# A minibinder for a FlgD/Vpr Ig-like domain

The target, a FlgD/Vpr Ig-like domain-containing protein from the FCB group: MAAKIAAAQPESAFLYPAAPNPFNSSVQIRFGLPSETSVELSVYNVLGQRVRVLPNQLRPAGIHRVPWDGLNDAGLSAASGVYFVQISTPTWQAVRKIALIR

The starting binder, a helical minibinder of 68 residues: SFEEVARSFGEILAKNDLTEEAEQEAFSLLKRFRREYLKRGGDPRRARRYLRRLKREVRRFKRKLAAQ

A model of the two together, with the target as the first chain:
Amino acid sequence: MAAKIAAAQPESAFLYPAAPNPFNSSVQIRFGLPSETSVELSVYNVLGQRVRVLPNQLRPAGIHRVPWDGLNDAGLSAASGVYFVQISTPTWQAVRKIALIR
Amino acid sequence: SFEEVARSFGEILAKNDLTEEAEQEAFSLLKRFRREYLKRGGDPRRARRYLRRLKREVRRFKRKLAAQ
């Protein structure tokens, strides 16, 4: 009961497994923040190129879900393949492998 | 070539479930390789020694996954 009241704010930053994975149209990037902080989300291909930067913005404590629609920064479809989603804050970074299957 | 090594690495990543540690290791390798390749103007001839090093790193990573 008391733990459920406090569960709205994670105790530490964490990048959850993306879902669905693999995906064919859209994937939810899910992460938890223990406090308000600025967040940058970026998607990289296996050549190490950054193909998408998702909106960098100040986010409150709690659980966040951000979709990636499989489009690059030019608005064009990314190719089927393996990608990495990186989350970065001033004090923390993490990464998850995702697979786009078209 | 650079593209061949990257494609081979991508196939390894696609075929395997990775631990969080392995995900971070794989990403760090990609970022380092891309950075070093670009420092040489993206020129395969100038990056040849580094491409050989990258091939060794990819093989080492593959062996590590197989041993899990």

The site is a stretch of the target's β-sheet bearing Y44, V82, F84, Q86, V95, R96 and K97, next to a loop that runs from N45 to Q49. The binder meets it with helices 1 and 2 and the loop joining them. All structures and binding effects described here are computed, and none is measured.

Each mutant is built on the incumbent, the best design so far, and compared with it. Target residues are labeled as such, and all others are the binder's.

## The two ends of the site

The F2Y/E20P mutant is predicted to bind tighter than the starting design. In helix 1, Y2 packs against target L47 as phenylalanine did and adds a hydrogen bond to its backbone. In helix 2, P20 gives up a salt bridge to target R96. The new bond may outweigh that loss, or proline may suit the start of the helix. This mutant becomes the incumbent.

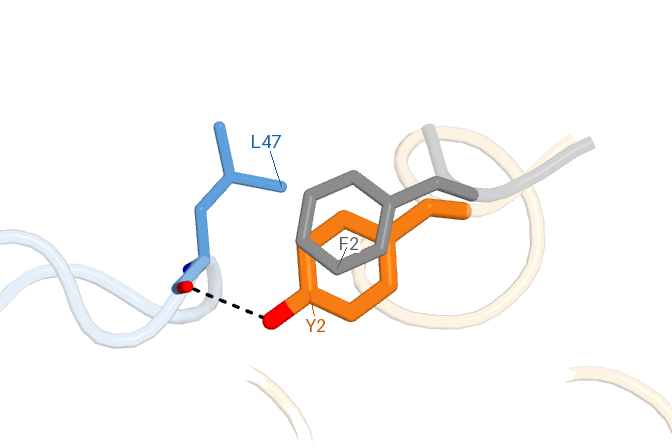
F2Y beside target L47, with the old side chain gray, the new one orange and target residues blue. Throughout, dashed lines are the polar contacts of just the one model drawn; the discussion ignores those that don't recur across predictions.

The P20E/R53H mutant should bind far less avidly than the incumbent. P20 only grazes target R96, and R53 in helix 3 has no steady contact. The mutant has no reliable pose, and the old contacts do not explain why. Neither change is kept.

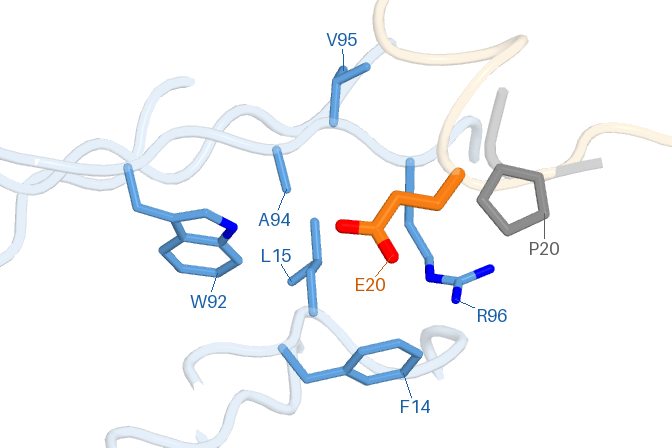
P20E near target F14, V95 and R96.

As a result of Y2M/N16Y/Q24I/R34T, predicted affinity falls sharply. M2 loses the hydrogen bond to target L47, and I24 the one to target Q93. T34 bonds to the backbone of target L47 but lacks arginine's packing along that loop. Y16 retains its backbone bond to target K97, while E23 loses its salt bridge to target R96. The cost may be spread across these losses, and the incumbent stays.

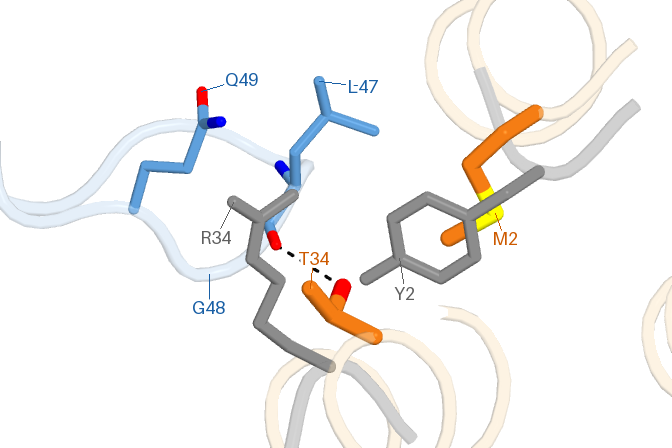
R34T and Y2M at target L47, G48 and Q49.

## The sheet and its edges

Following E23W/F27W, the target is expected to be bound far worse, and the mutant is dropped. In the incumbent, E23 pairs with target R96 and hydrogen-bonds to the backbone of target K97, while F27 lies against target Y44, F84, Q86 and V95. No dependable pose emerges, perhaps because the tryptophans are too bulky for these close fits.

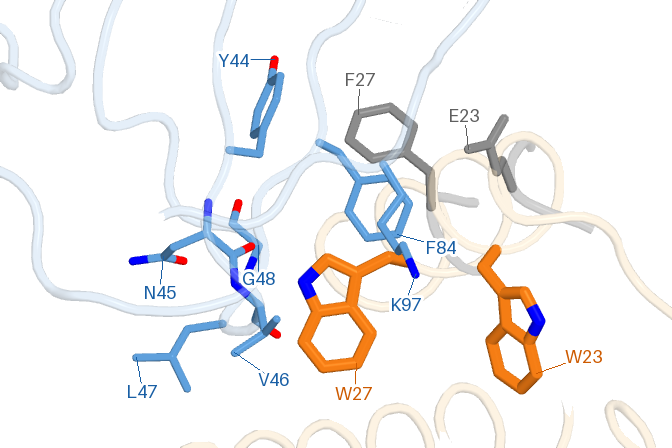
E23W and F27W, laid onto the earlier pose, with target Y44, F84 and K97.

With L13Q/P20D/Q24T installed, the binder is predicted to be much inferior and is set aside. L13 in helix 1 covers target V82 and F84, whereas polar Q13 keeps only F84 and loses the backbone bond to target K97. D20 hardly reaches target R96, T24 loses the bond to target Q93, and E23 loses its salt bridge and hydrogen bond. A new bond from K31 to target Q86 apparently cannot compensate.

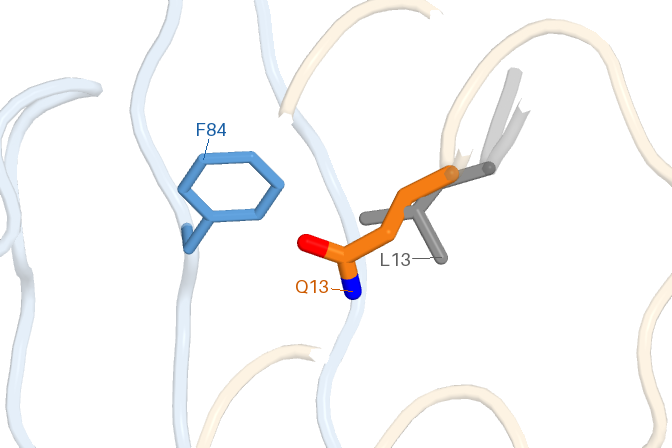
L13Q at target F84, with the old binder laid onto the new pose.

The Y2F/S8R/N16L/P20E mutant binds far more weakly in the model, so the incumbent stands. E20 restores the salt bridge to target R96, L16 keeps the backbone bond to target K97, and position 8 stays clear of the target. However, F2 cannot hydrogen-bond to target L47, Q24 loses its bond to target Q93, and L30 leaves target G48. The missing tyrosine hydroxyl is one plausible contributor.

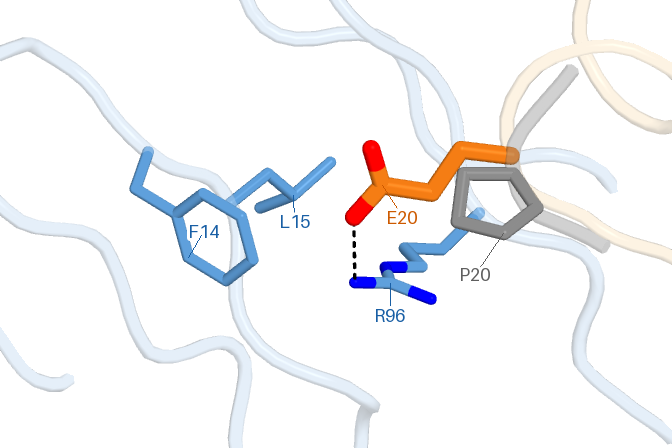
P20E with target F14, L15 and R96.

## Around the target's L47 loop

The A6S/A22T/R53H mutant should bind more avidly, and it takes over as incumbent. S6 still packs against target L47, though it loses alanine's contact with target V46. Positions 22 and 53 make no steady contact before or after. Elsewhere L18 settles against target K97, hinting at a small shift in fit, but no single change can be credited.

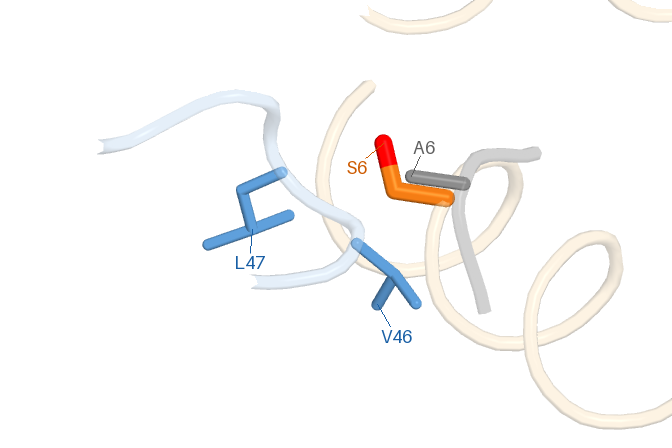
A6S beside target V46 and L47.

As a result of S6Y/R34W, computed affinity drops steeply, and the mutant is discarded. S6 sits against target L47, and R34 lies along target G48 and Q49. Large rings at both positions may crowd this loop, although the model finds no convincing pose to confirm it.

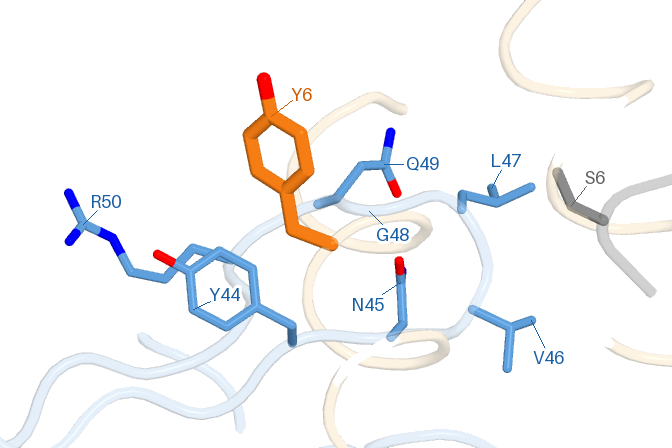
S6Y, laid onto the earlier pose, near target V46, L47 and G48.

Following Q24V/R34M, the target should be bound far worse, leaving the incumbent in place. Q24 rests on target V95, and R34 on target G48 and Q49. The mutant has no trustworthy pose. Methionine lacks arginine's charged, hydrogen-bonding tip, and valine is less suited to a helix than glutamine, so either could matter.

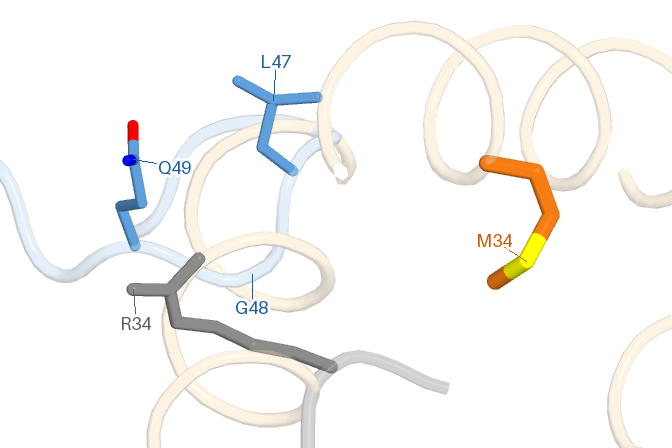
R34M, laid onto the earlier pose, with target L47, G48 and Q49.

## Helix 2 from target R96 to the loop

With V5I/P20E/K31R/G41K installed, the binder is predicted to be superior and becomes the incumbent. R31 adds a hydrogen bond to lysine's packing against target Y44, and E20 regains the salt bridge to target R96. Positions 5 and 41 stay out of contact. The added polar contacts may explain the gain. P20E and R53H now coexist, so their earlier poor showing seems to depend on context.

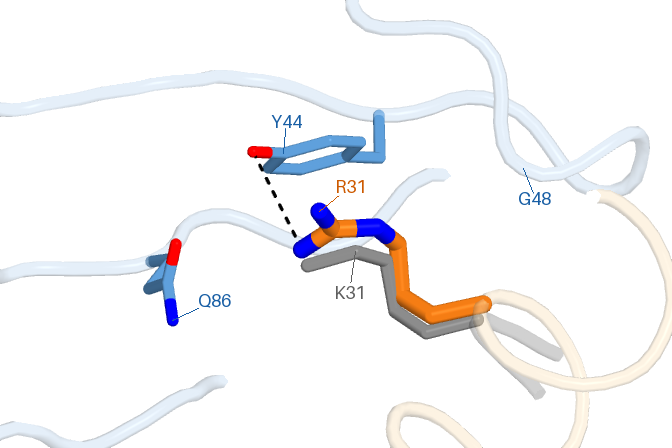
K31R with target Y44, G48 and Q86.

The E3S/E23D/F27Y/R31E mutant is modelled as a far weaker binder and is not kept. It alters E3 against target L47, shortens the acid that reaches target R96, adds a hydroxyl to the ring lying on the sheet, and reverses the charge beside target Y44. With no reliable pose, these effects cannot be separated.

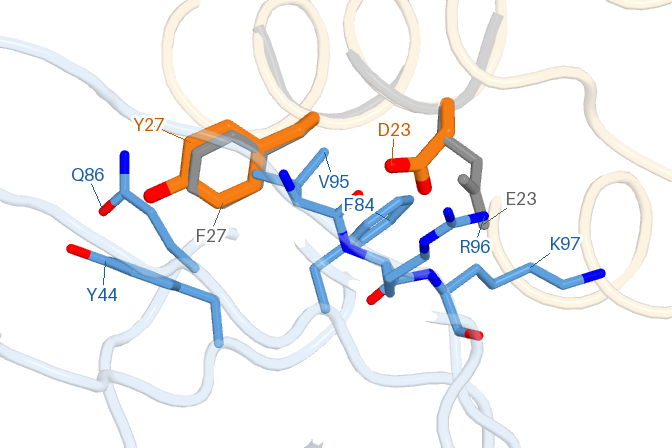
F27Y and E23D, laid onto the earlier pose, with target Y44, F84, R96 and K97.

The L30M/R31S mutant should bind about as well as the incumbent, which is retained. M30 keeps leucine's contacts with target V46, G48 and F84 and also reaches target Y44. S31 lets go of that tyrosine, and R34 leaves target Q49. Methionine may compensate, or R31 may contribute little.

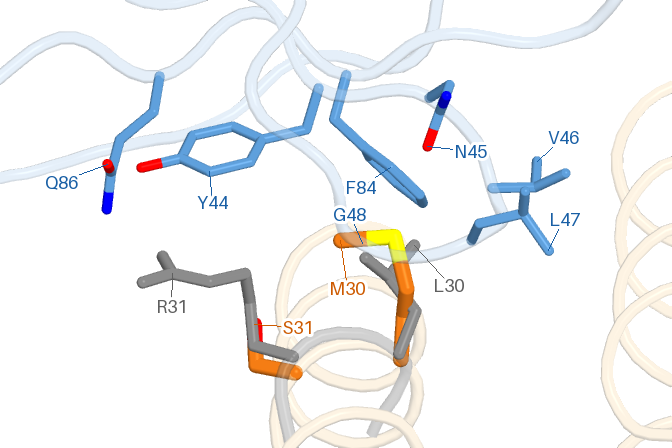
L30M and R31S near target Y44, V46, G48 and F84.

As a result of G10M/L13K/N16Q/R34P, predicted affinity declines greatly, and no credible pose remains. G10 only brushes target V46 and V82, and N16 bonds through the backbone to target K97. Lysine at 13 would bring charge to nonpolar target V82 and F84, while proline could distort helix 2 where R34 meets the target loop. None of these changes is carried forward.

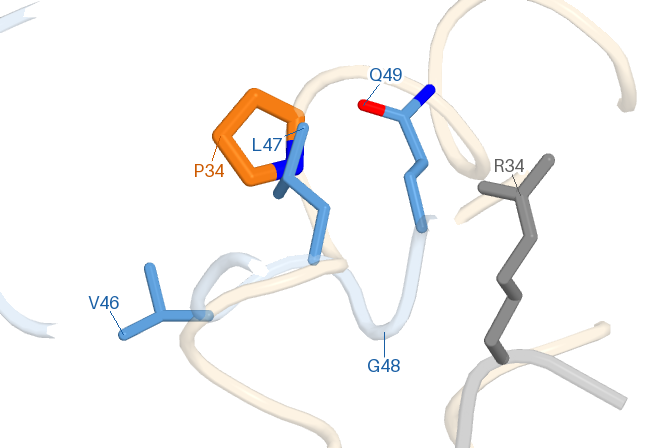
R34P, laid onto the earlier pose, by target L47, G48 and Q49.

Following R31N/R34L, the target is expected to be bound much worse, and the mutant is rejected. It replaces the arginines that touch target Y44 and target L47 to Q49, and yields no dependable pose. Since serine is tolerated at 31 alongside M30, suspicion leans toward R34L, without proof.

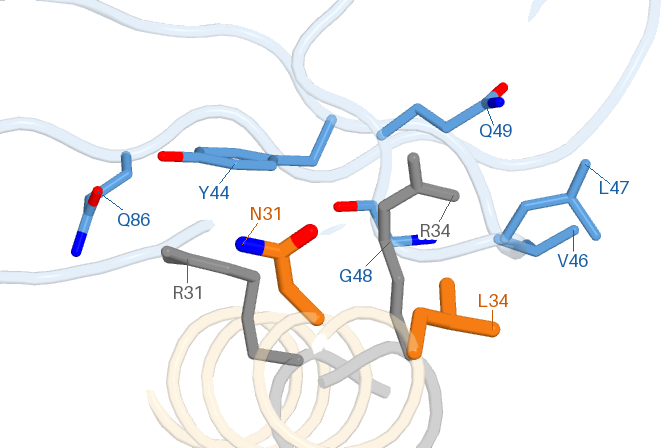
R34L and R31N, laid onto the earlier pose, with target Y44, L47, G48 and Q49.

## The hydrophobic patch and its margins

With L13F/F27P installed, the binder should prove far inferior, so the incumbent stays. F13 keeps target F84 but loses target V82, and P27 loses target Q86. E20 and E23 both lose their salt bridges to target R96, while Q24 and R31 find new hydrogen bonds. This suggests that a mid-helix proline or the larger residue at 13 reseats the binder.

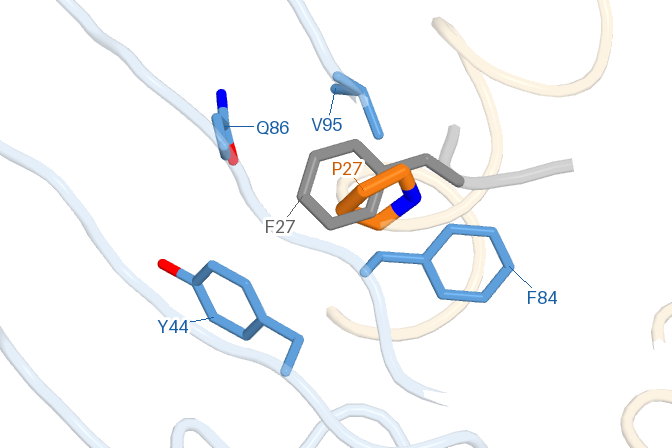
F27P against target Y44, F84, Q86 and V95.

The Y2W/E3S/R31L mutant is predicted to bind far more weakly and is dropped. W2 and L31 still pack against target L47 and Y44 respectively, but neither keeps its predecessor's hydrogen bond. S3 scarcely touches target L47, and R34 trades packing on target Q49 for a bond to the backbone of target L47. Packing alone may not replace tyrosine's hydroxyl.

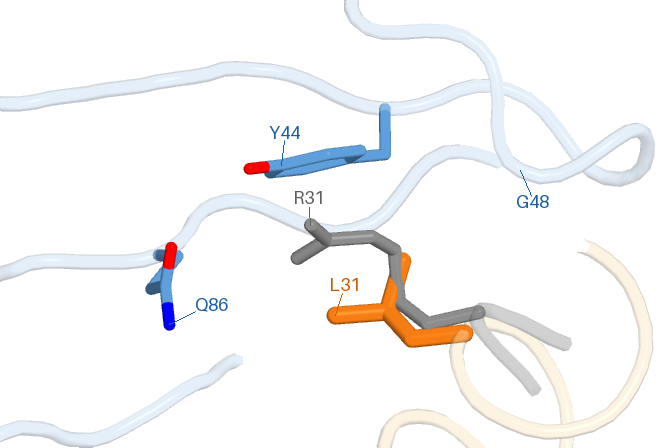
R31L with target Y44, G48 and Q86.

The L13I/Q24F mutant should bind less avidly, and the incumbent remains. I13 keeps target F84 and packs on target K97 but loses target V82, while L18 leaves target K97. F24 stays on target V95 but cannot hydrogen-bond to target Q93. Leucine's shape may matter as well as its hydrophobicity.

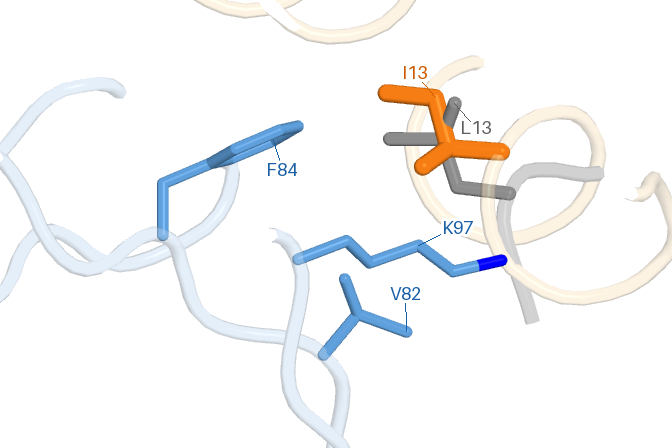
L13I among target V82, F84 and K97.

## Target R96 and the binder's connecting loop

As a result of E3G/E20Y/E23Q/R31T, predicted affinity roughly holds, and the incumbent is unchanged. Both salt bridges to target R96 vanish, but Y20 packs against target F14 and R96, and Q23 keeps glutamate's packing and its bond to the backbone of target K97. G3 nearly leaves target L47, T31 leaves target Y44, and Q24 gains a bond to the backbone of target V95. Packing and hydrogen bonding can apparently substitute for charge here.

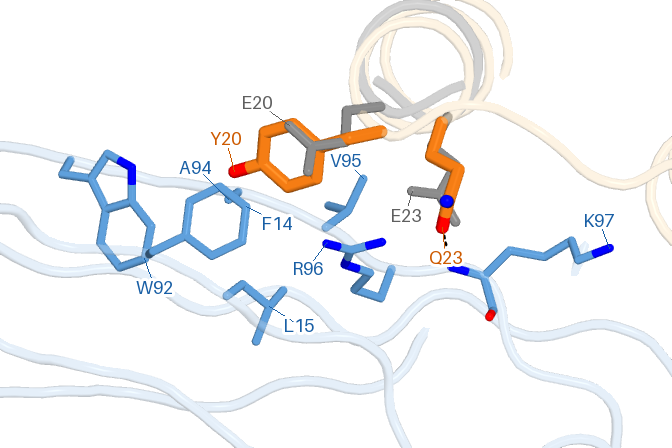
E23Q and E20Y near target F14, R96 and K97.

Following D17P/L54I, the target is expected to be bound better, and this mutant becomes the incumbent. Neither position has a steady target contact before or after, and elsewhere L30 loses target G48, so the contacts do not explain the gain. Proline may stiffen the connecting loop, or I54 may alter how helix 3 packs.

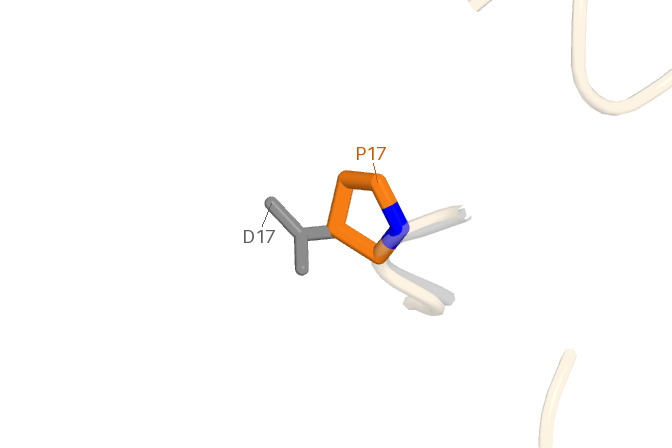
D17P, with no target residue close enough to draw.

## What the target wants

That last mutant is the best overall, with a confidently modelled interface and far better predicted binding than the start. It carries F2Y/V5I/A6S/D17P/A22T/K31R/G41K/R53H/L54I, and position 20 is back to glutamate.

The final sequence: SYEEISRSFGEILAKNPLTEETEQEAFSLLRRFRREYLKRKGDPRRARRYLRHIKREVRRFKRKLAAQ

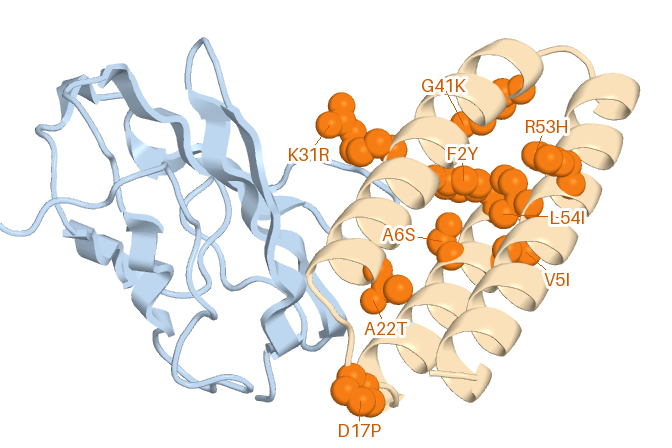
The final complex, with the target pale blue, the binder pale orange and side chains that differ from the start as orange spheres.

Every mutant combines changes, so preferences at single positions are inferences. The predictions favor a hydrophobic center, with L13 on target V82 and F84, F27 across target Y44, F84 and V95, and leucine or methionine at 30. At the target's L47 loop they favor Y2 with its hydrogen bond, a small residue at 6, and R34, whose replacements all occur in much weaker predicted binders.

Along target V95 to K97, they favor keeping N16 and Q24, with glutamate or glutamine at 23 to reach the target backbone. Positions 20 and 31 are more forgiving: glutamate and arginine serve in the final design, but their polar contacts can be traded away.

The predictions argue against polar or reshaped side chains at 13, replacing F27, large rings at 6 or 23, and proline within the contacting middle of helix 2. They also favor exploring positions off the interface, where changes accompany several of the gains.